The target was a clan AA aspartic protease from Thermoprotei, a group of archaea. The site on it combined a stretch of β-sheet with a neighbouring helix, offering exposed backbone, hydrophobic side chains and a scattering of charges.

Target sequence: MGHVRVKAKVCDAQGARCIEAECLVDTGATLSVIPRSLARELGVEVVDRDRVETGAGVVEVDRGVALIEVEGRKTVSNVWISDVTDKVLIGAVTLELAGLKLDPRTGRLEPAQLLLHRLA

Starting minibinder, 81 residues long: MLKLIAVVKDGEIIPGSSEAENIEDMAKVIVEELNEEDPDIVDLDLNKKPKVFNLGDGIIQMVFFDKKNRAYPAIVKEEDN

The predicted pose of the binder on its target:
């Protein structure tokens, strides 16, 4: 089974420059990932660098901040800027902030009741 | 009444339990929690207003920025009683 696909609006942190893109949902990715060329096109600034453990070892990636609107829900959060894929990956933090969950049976994003309640 | 559900810091989701009566008071609570958790890393830019998004169903997202423009989003829930 391939990745779940969703259309999303991806913008710089201020929402000044935006595109709509077909994105891949990847709940195994902590932060959403934006290809470097798209980050340049939108004016997404690099604000930090991160070391990320992958199956192929630890890699360094740039960190930016982007506005991503999925299912009409806007989020502003940190993202990774990397050419690991040529598509935007929608990661776990973006989904949690948007109050969405992936239903693996249907392959659709559905509203969640924000299950970030206290876990104690 | 507003309840802090969680703050996201460097990809880590940190559950919260604080309460506040309004958005202004909640912002102060979140700022204190962010500074308390890791004062060496989080240098919030108090001249930048947090972005506030109403997601419906009483769910509010508040996003803070540090002086390097890194984001610190929080999830807040309105509760009626």
């Amino acid at each position: 089974m391939g990745h779940v696909r969703v259309k999303a609006k991806v913008c710089d942190a201020q929402g000044a420059r935006c595109i709509e893109a077909e994105c891949l949902v990847d709940t195994g990715a902590t932060l959403s990932v934006i290809p470097r060329s798209l980050a340049r096109e939108l004016g997404v600034e690099v604000v930090d660098r991160d070391r990320v453990e992958t199956g192929a070892g630890v890699v360094e990636v740039d960190r930016g901040v982007a506005l991503i609107e999925v299912e009409g829900r806007k989020t502003v959060s940190n993202v990774w800027i990397s050419d690991v894929t040529d598509k935007v990956l929608i990661g776990a933090v973006t989904l949690e902030l948007a109050g969405l969950k992936l239903d693996p049976r249907t392959g659709r994003l559905e509203p969640a009741q924000l299950l970030l309640h206290r876990l104690a | 009444m507003l309840k802090l559900i969680a703050v996201v810091k460097d990809g880590e989701i940190i559950p919260g339990s604080s309460e506040a009566e309004n958005i202004e008071d909640m912002a102060k609570v979140i700022v204190e929690e962010l500074n308390e958790e890791d004062p060496d890393i989080v240098d919030l830019d108090l001249n930048k207003k947090p972005k506030v998004f109403n997601l419906g169903d009483g769910i509010i997202q508040m996003v803070f920025f540090d002086k390097k423009n890194r984001a610190y989003p929080a999830i807040v829930k309105e509760e009626d009683n």

All the structures and binding effects described here were predicted, and none came from measurements.

In the starting model, binder Phe53, Val63 and Phe65 gathered around target Val76, while binder Pro73 and Ile75 rested on target Leu97. Binder Asp10 and Arg70 formed salt bridges with target Arg63 and Asp48, respectively. Each trial applied script-chosen substitutions to the current lead, the best binder so far.

## Trial 1: Asn69Tyr and Ala71Pro

After Asn69Tyr and Ala71Pro, predicted binding fell sharply, and the starting design remained the current lead. Both positions lay in the binder's fifth strand. Asn69 had only grazed target Val47 and Val65, but Ala71 had nestled against target Val65 and Ser77 and made a backbone hydrogen bond to Asn78.

The variant could not be placed reliably on the target. Proline lacks a backbone NH and fits poorly in strands, so it may have disrupted that pairing, although the tyrosine could also have contributed.

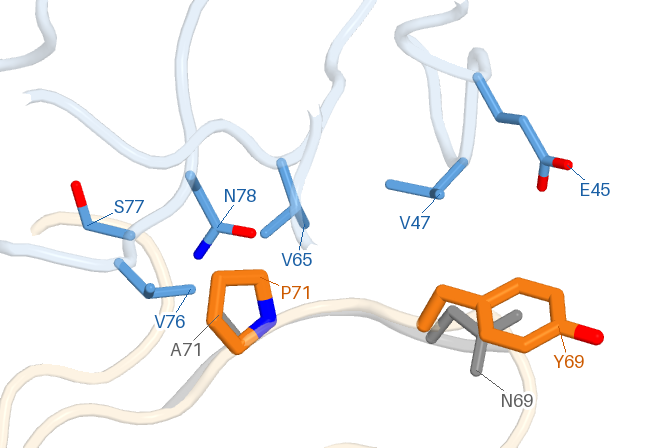
Ala71Pro and Asn69Tyr overlaid on the earlier pose near target Val47, Val65, Ser77 and Asn78, with old side chains gray, new ones orange and target residues blue. These views use one predicted model apiece and draw its polar contacts as dashes; the description keeps to bonds found in a majority of the models.

## Trial 2: Ala6Trp and Ala71His

With Ala6Trp and Ala71His, the complex was predicted to form far less readily, and both were dropped. Ala6, in the binder's first strand, had touched target Leu116, while Ala71 had sat against the target's sheet. Replacing either methyl group with a ring could have crowded the interface, but no dependable pose emerged to show it.

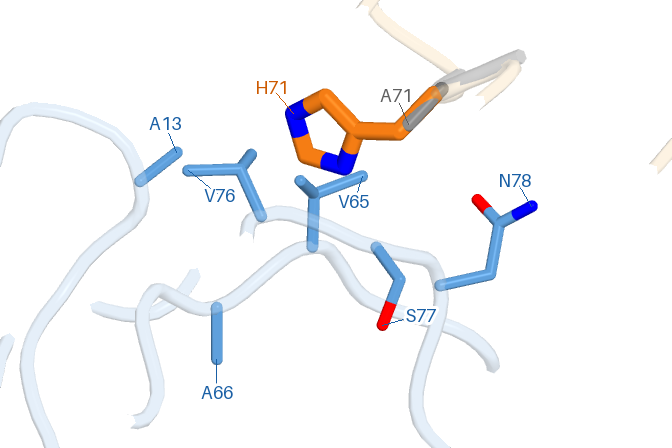
Ala71His overlaid on the earlier pose, beside target Val65, Ser77 and Asn78.

## Trial 3: Ser17Glu and Ala71Thr

For Ser17Glu with Ala71Thr, the prediction was weaker binding, so neither was kept. Glu17 gave a previously unengaged binder loop position a salt bridge to target Arg118. Thr71 hydrogen-bonded to target Asn78 but lost alanine's fit against Val65 and Ser77. Binder Phe65 and Pro73 also lost their respective contacts with target Val76 and Ser77, suggesting that the branched threonine had nudged the surfaces apart.

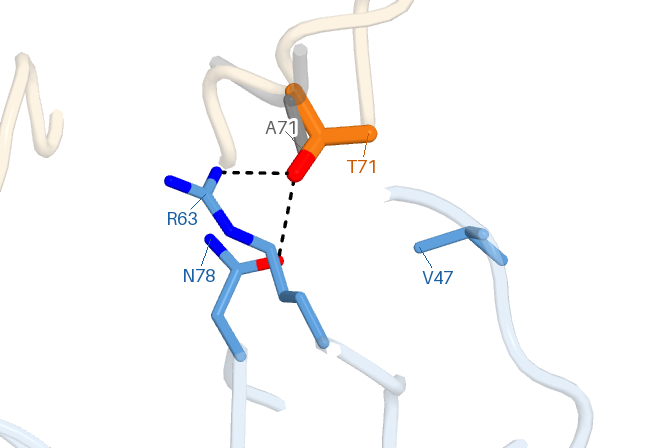
Ala71Thr near target Val47, Arg63 and Asn78, with the old binder overlaid on the new pose.

## Trial 4: Ile5Phe and Ala6Val

The variant with Ile5Phe and Ala6Val was expected to engage the target about as well as before, and was not adopted. In the first strand, Phe5 gave up isoleucine's contacts with target Leu116 and His117, and Val6 left Leu116 to brush target Glu96. Elsewhere, binder Val8 met target Leu97 and binder Gln61 hydrogen-bonded to the backbone of target Lys74, while binder Phe65 lost target Val76. The gains and losses may have cancelled.

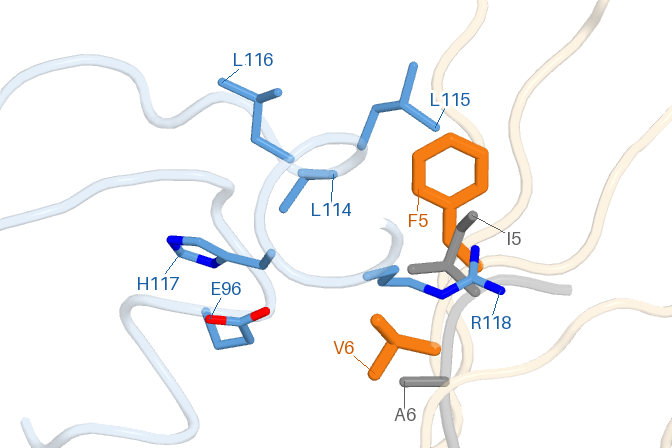
Ile5Phe and Ala6Val near target Glu96, Leu116 and His117.

## Trial 5: Ala6Ser and Ala71Gln

Carrying Ala6Ser and Ala71Gln, the modelled complex appeared far less stable than that of the current lead, which stayed in place. The alanines had contacted target Leu116 and the sheet around Ser77, but the variant had no trustworthy pose. Serine is a small change, and position 6 had already accommodated valine, so the longer glutamine at 71 was the likelier cause.

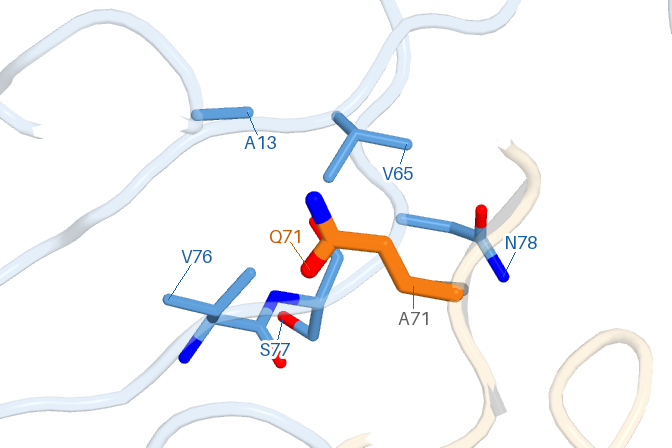
Ala71Gln overlaid on the earlier pose, near target Val65, Ser77 and Asn78.

## Trial 6: Arg70Val and Ala71Tyr

Computed binding after Arg70Val and Ala71Tyr was greatly reduced, and the pair was discarded. Binder Arg70 had lain against target Val47 and paired with Asp48, a salt bridge that valine cannot make. Tyrosine also put a large ring where alanine had fitted closely. Either could have unsettled the fifth strand, and the pose was too uncertain to tell.

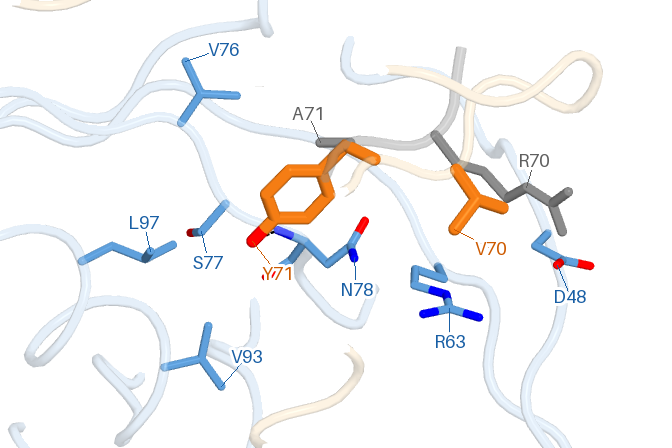
Arg70Val and Ala71Tyr with target Asp48, Arg63, Ser77 and Asn78.

## Trial 7: Phe53Glu

With Phe53Glu, the complex was predicted to form about as readily as before, so phenylalanine stayed. Its ring, on the third strand, had covered target Lys74 and Val76, whereas glutamate only skimmed Lys74 despite their opposite charges. Binder Ile59 also lost target Leu114. Binder Lys51 settled onto target Val76, however, perhaps compensating for the missing ring.

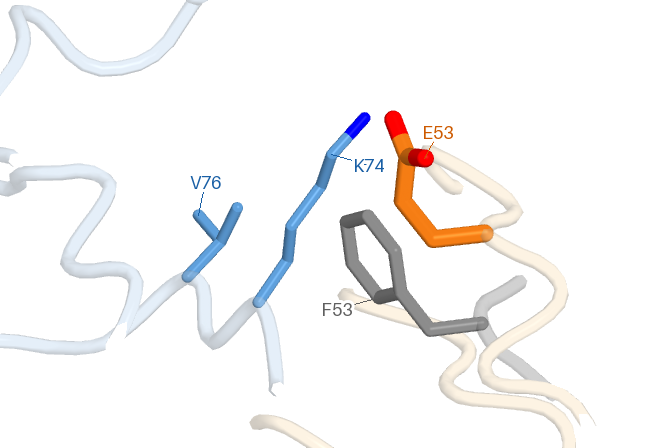
Phe53Glu beside target Lys74 and Val76.

## Trial 8: Asn69Trp and Ala71Leu

Asn69Trp with Ala71Leu drew a prediction of much weaker binding and was set aside. No reliable pose replaced the light contacts of binder Asn69 or the close fit of Ala71. Leucine's chemistry might seem to suit target Val65, so the result suggested that size mattered more than hydrophobicity at 71, though the accompanying tryptophan clouded that inference.

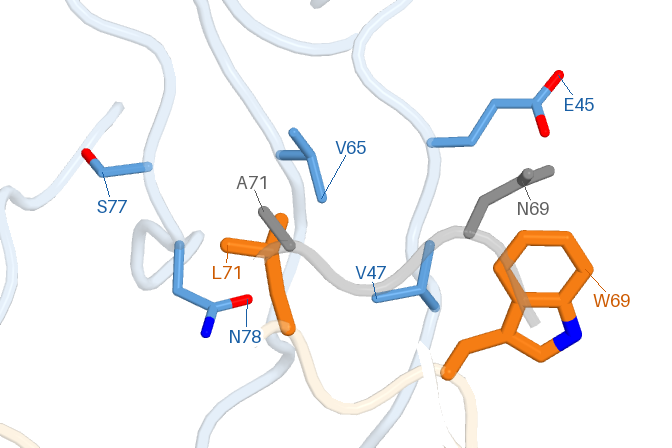
Asn69Trp and Ala71Leu near target Val47, Val65, Ser77 and Asn78.

## Trial 9: Leu55Gln

The Leu55Gln variant's predicted engagement with the target strengthened, and it became the current lead. Leucine, on the third strand, had made only glancing contact with target Lys74, Leu97 and Ala98. Glutamine hydrogen-bonded to the backbone of Lys74, as did binder Gln61 in the new model. This substitution came alone and so earned the credit, probably because its amide satisfied exposed backbone in a way that leucine could not.

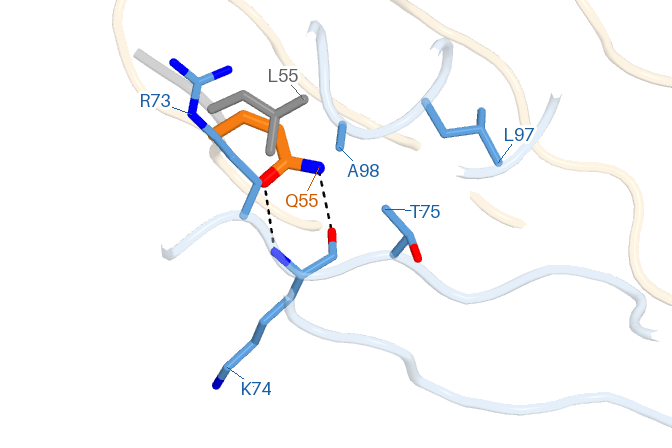
Leu55Gln among target Lys74, Thr75, Leu97 and Ala98.

## Trial 10: Ile5Leu

Carrying Ile5Leu, the modelled complex appeared as stable as that of the current lead, and isoleucine was retained. The first-strand side chain shifted from target Leu116 to Leu114, apparently an even trade between similar hydrophobic contacts.

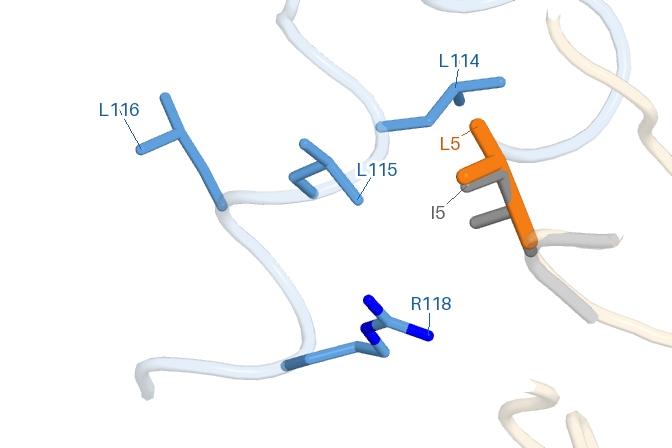
Ile5Leu beside target Leu114 and Leu116.

## Trial 11: Asp10Ser and Phe65Lys

After Asp10Ser and Phe65Lys, predicted binding was essentially unchanged, and neither was carried forward. Ser10, in a binder loop, reduced the salt bridge with target Arg63 to a faint touch. On the fourth strand, Lys65 lost phenylalanine's marginal contacts with target Val65 and Val76. Binder Ile5 also left target Leu116, and binder Gln61 lost its bond to target Lys74. None of these interactions seemed essential.

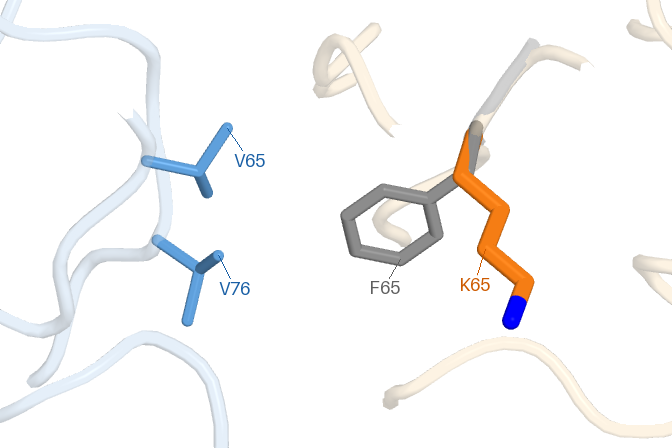
Phe65Lys near target Val65 and Val76.

## Trial 12: Ile23Leu

With Ile23Leu, the complex was expected to form about as readily, and the current lead stood. Neither side chain at this position in the binder's first helix made lasting contact with the target, consistent with a conservative swap outside the interface.

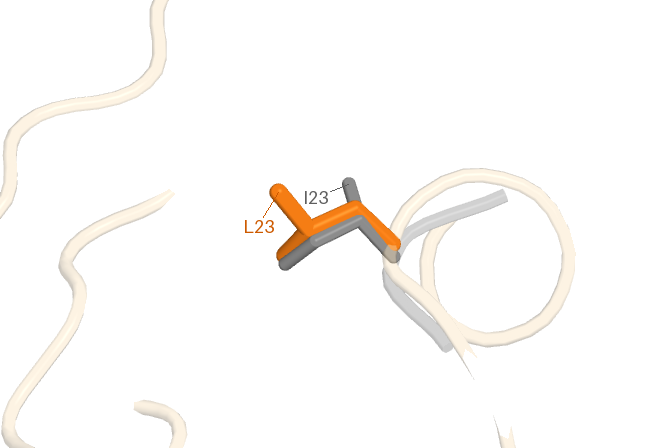
Ile23Leu, with no target residue close enough to be drawn.

## Trial 13: Ile59Val and Val63Leu

The prediction for Ile59Val with Val63Leu was reduced binding, and both fourth-strand substitutions were rejected. Val59 lost a slight contact with target Leu114, while Leu63 still rested on target Val76. Binder Ile5 and Gln61 lost their links to target Leu116 and Lys74, but those same losses had been tolerated in trial 11. The contacts therefore did not explain the decline.

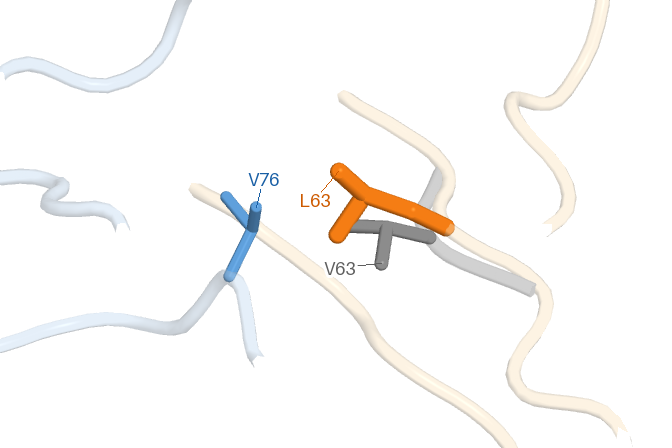
Val63Leu next to target Val76.

## Trial 14: Ile5Leu and Gln55Phe

With Ile5Leu and Gln55Phe, predicted engagement faded, leaving the current lead unchanged. Leu5 left target Leu116 and just reached Leu114. Phe55 lay against target Arg73, Lys74 and Ala98, but the hydrogen bonds from binder Gln55 and Gln61 to the Lys74 backbone disappeared. Since Ile5Leu alone had been neutral, Gln55Phe was the probable cause, suggesting that extra packing could not replace the amide.

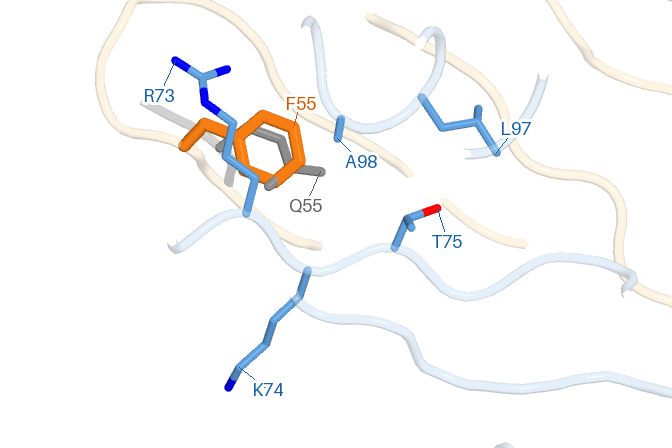
Gln55Phe beside target Arg73, Lys74 and Ala98.

## Trial 15: Ala6Lys and Phe65Tyr

Carrying Ala6Lys and Phe65Tyr, the modelled complex appeared more stable, and both joined Gln55 in the current lead. Where Ala6 had hardly reached target Leu116, Lys6 formed a salt bridge with Glu96 on the target's helix and hydrogen-bonded to its backbone. Tyr65, like phenylalanine, only brushed target Val76.

The gain came even though binder Ile5, Gln61 and Arg70 lost contacts with target Leu116, Lys74 and Val47, respectively. Lysine's reach and charge offered the likeliest explanation, but it was not tested alone.

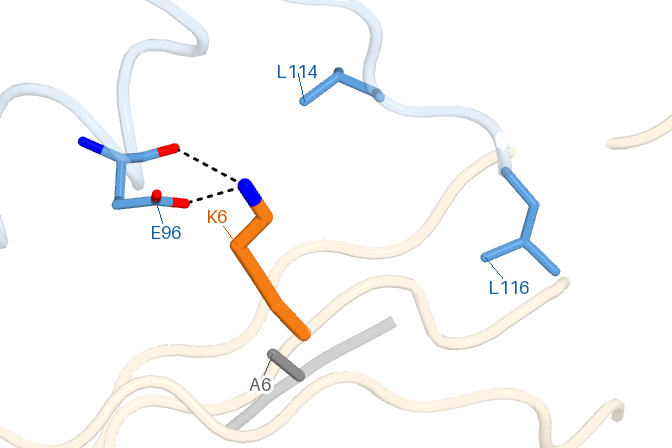
Ala6Lys with target Glu96, Leu114 and Leu116.

## Trial 16: Lys51Leu and Asn69Gly

Predicted binding improved after Lys51Leu and Asn69Gly, and both entered the current lead. On the third strand, Leu51 kept lysine's contact with target Val76 while offering it a wholly nonpolar partner. Gly69 remained at the fringe of target Val47 and Val65. Nearby, binder Lys68 gained a salt bridge to target Asp48, and the positive charges of binder Arg70 and target Arg63 no longer sat close together.

Glycine's flexibility may have let these charges rearrange, and leucine may have suited Val76 better, but their contributions could not be separated.

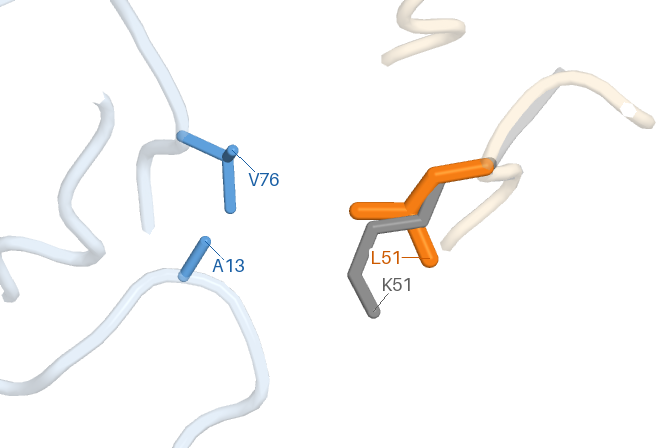
Lys51Leu near target Ala13 and Val76.

## Trial 17: Glu32Lys and Pro39Gly

With Glu32Lys and Pro39Gly, the complex was predicted to form about as readily as before, and neither was kept. Position 32 lay in the binder's first helix and position 39 in a loop. Neither engaged the target before or after, which probably explained why reversing a charge and loosening the backbone mattered so little.

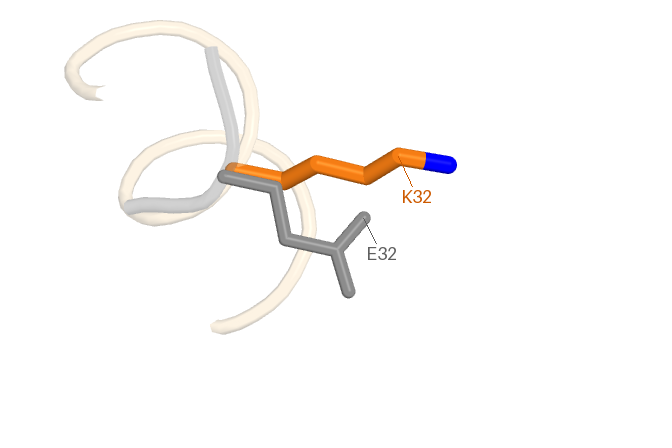
Glu32Lys, with no target residue near enough to appear.

## What the target wanted

The best design came from trial 16 and carried Ala6Lys, Lys51Leu, Leu55Gln, Phe65Tyr and Asn69Gly. Its predicted binding was far better than that of the starting design, and its interface was modelled with confidence.

Final sequence: MLKLIKVVKDGEIIPGSSEAENIEDMAKVIVEELNEEDPDIVDLDLNKKPLVFNQGDGIIQMVFYDKKGRAYPAIVKEEDN

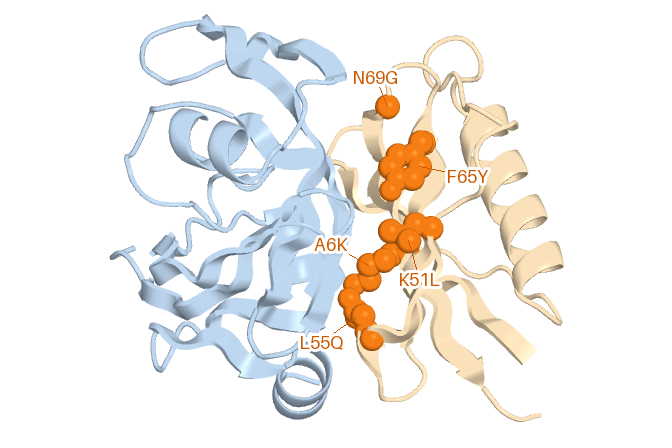
The whole final complex, with the target pale blue, the binder pale orange and side chains that differ from the start shown as orange spheres.

The predictions favored a hydrophobic centre, with binder Leu51, Phe53 and Val63 around target Val76, and binder Val8, Pro73 and Ile75 against target Leu97. Beside it, they favored amides that could hydrogen-bond to the target's backbone: in the final model, binder Gln55 reached Lys74 and Leu97, and binder Gln61 reached Val76. Glutamine at 55 fared better than either leucine or phenylalanine.

Around that centre, the preferred designs set positive side chains against the target's acids, with binder Lys6 on Glu96 and binder Lys68 and Arg70, flanking Gly69, on Asp48. Changes outside the interface brought no predicted benefit, and the pairing of Ile59Val with Val63Leu was unfavorable.

The clearest thing to avoid was replacing binder Ala71. Every variant that did so fared worse, and all but the one with threonine lost a reliable pose. Each also carried a second substitution, but together the predictions favored a small alanine there, lying close against target Val65 and Ser77 with its backbone free to bond to Asn78.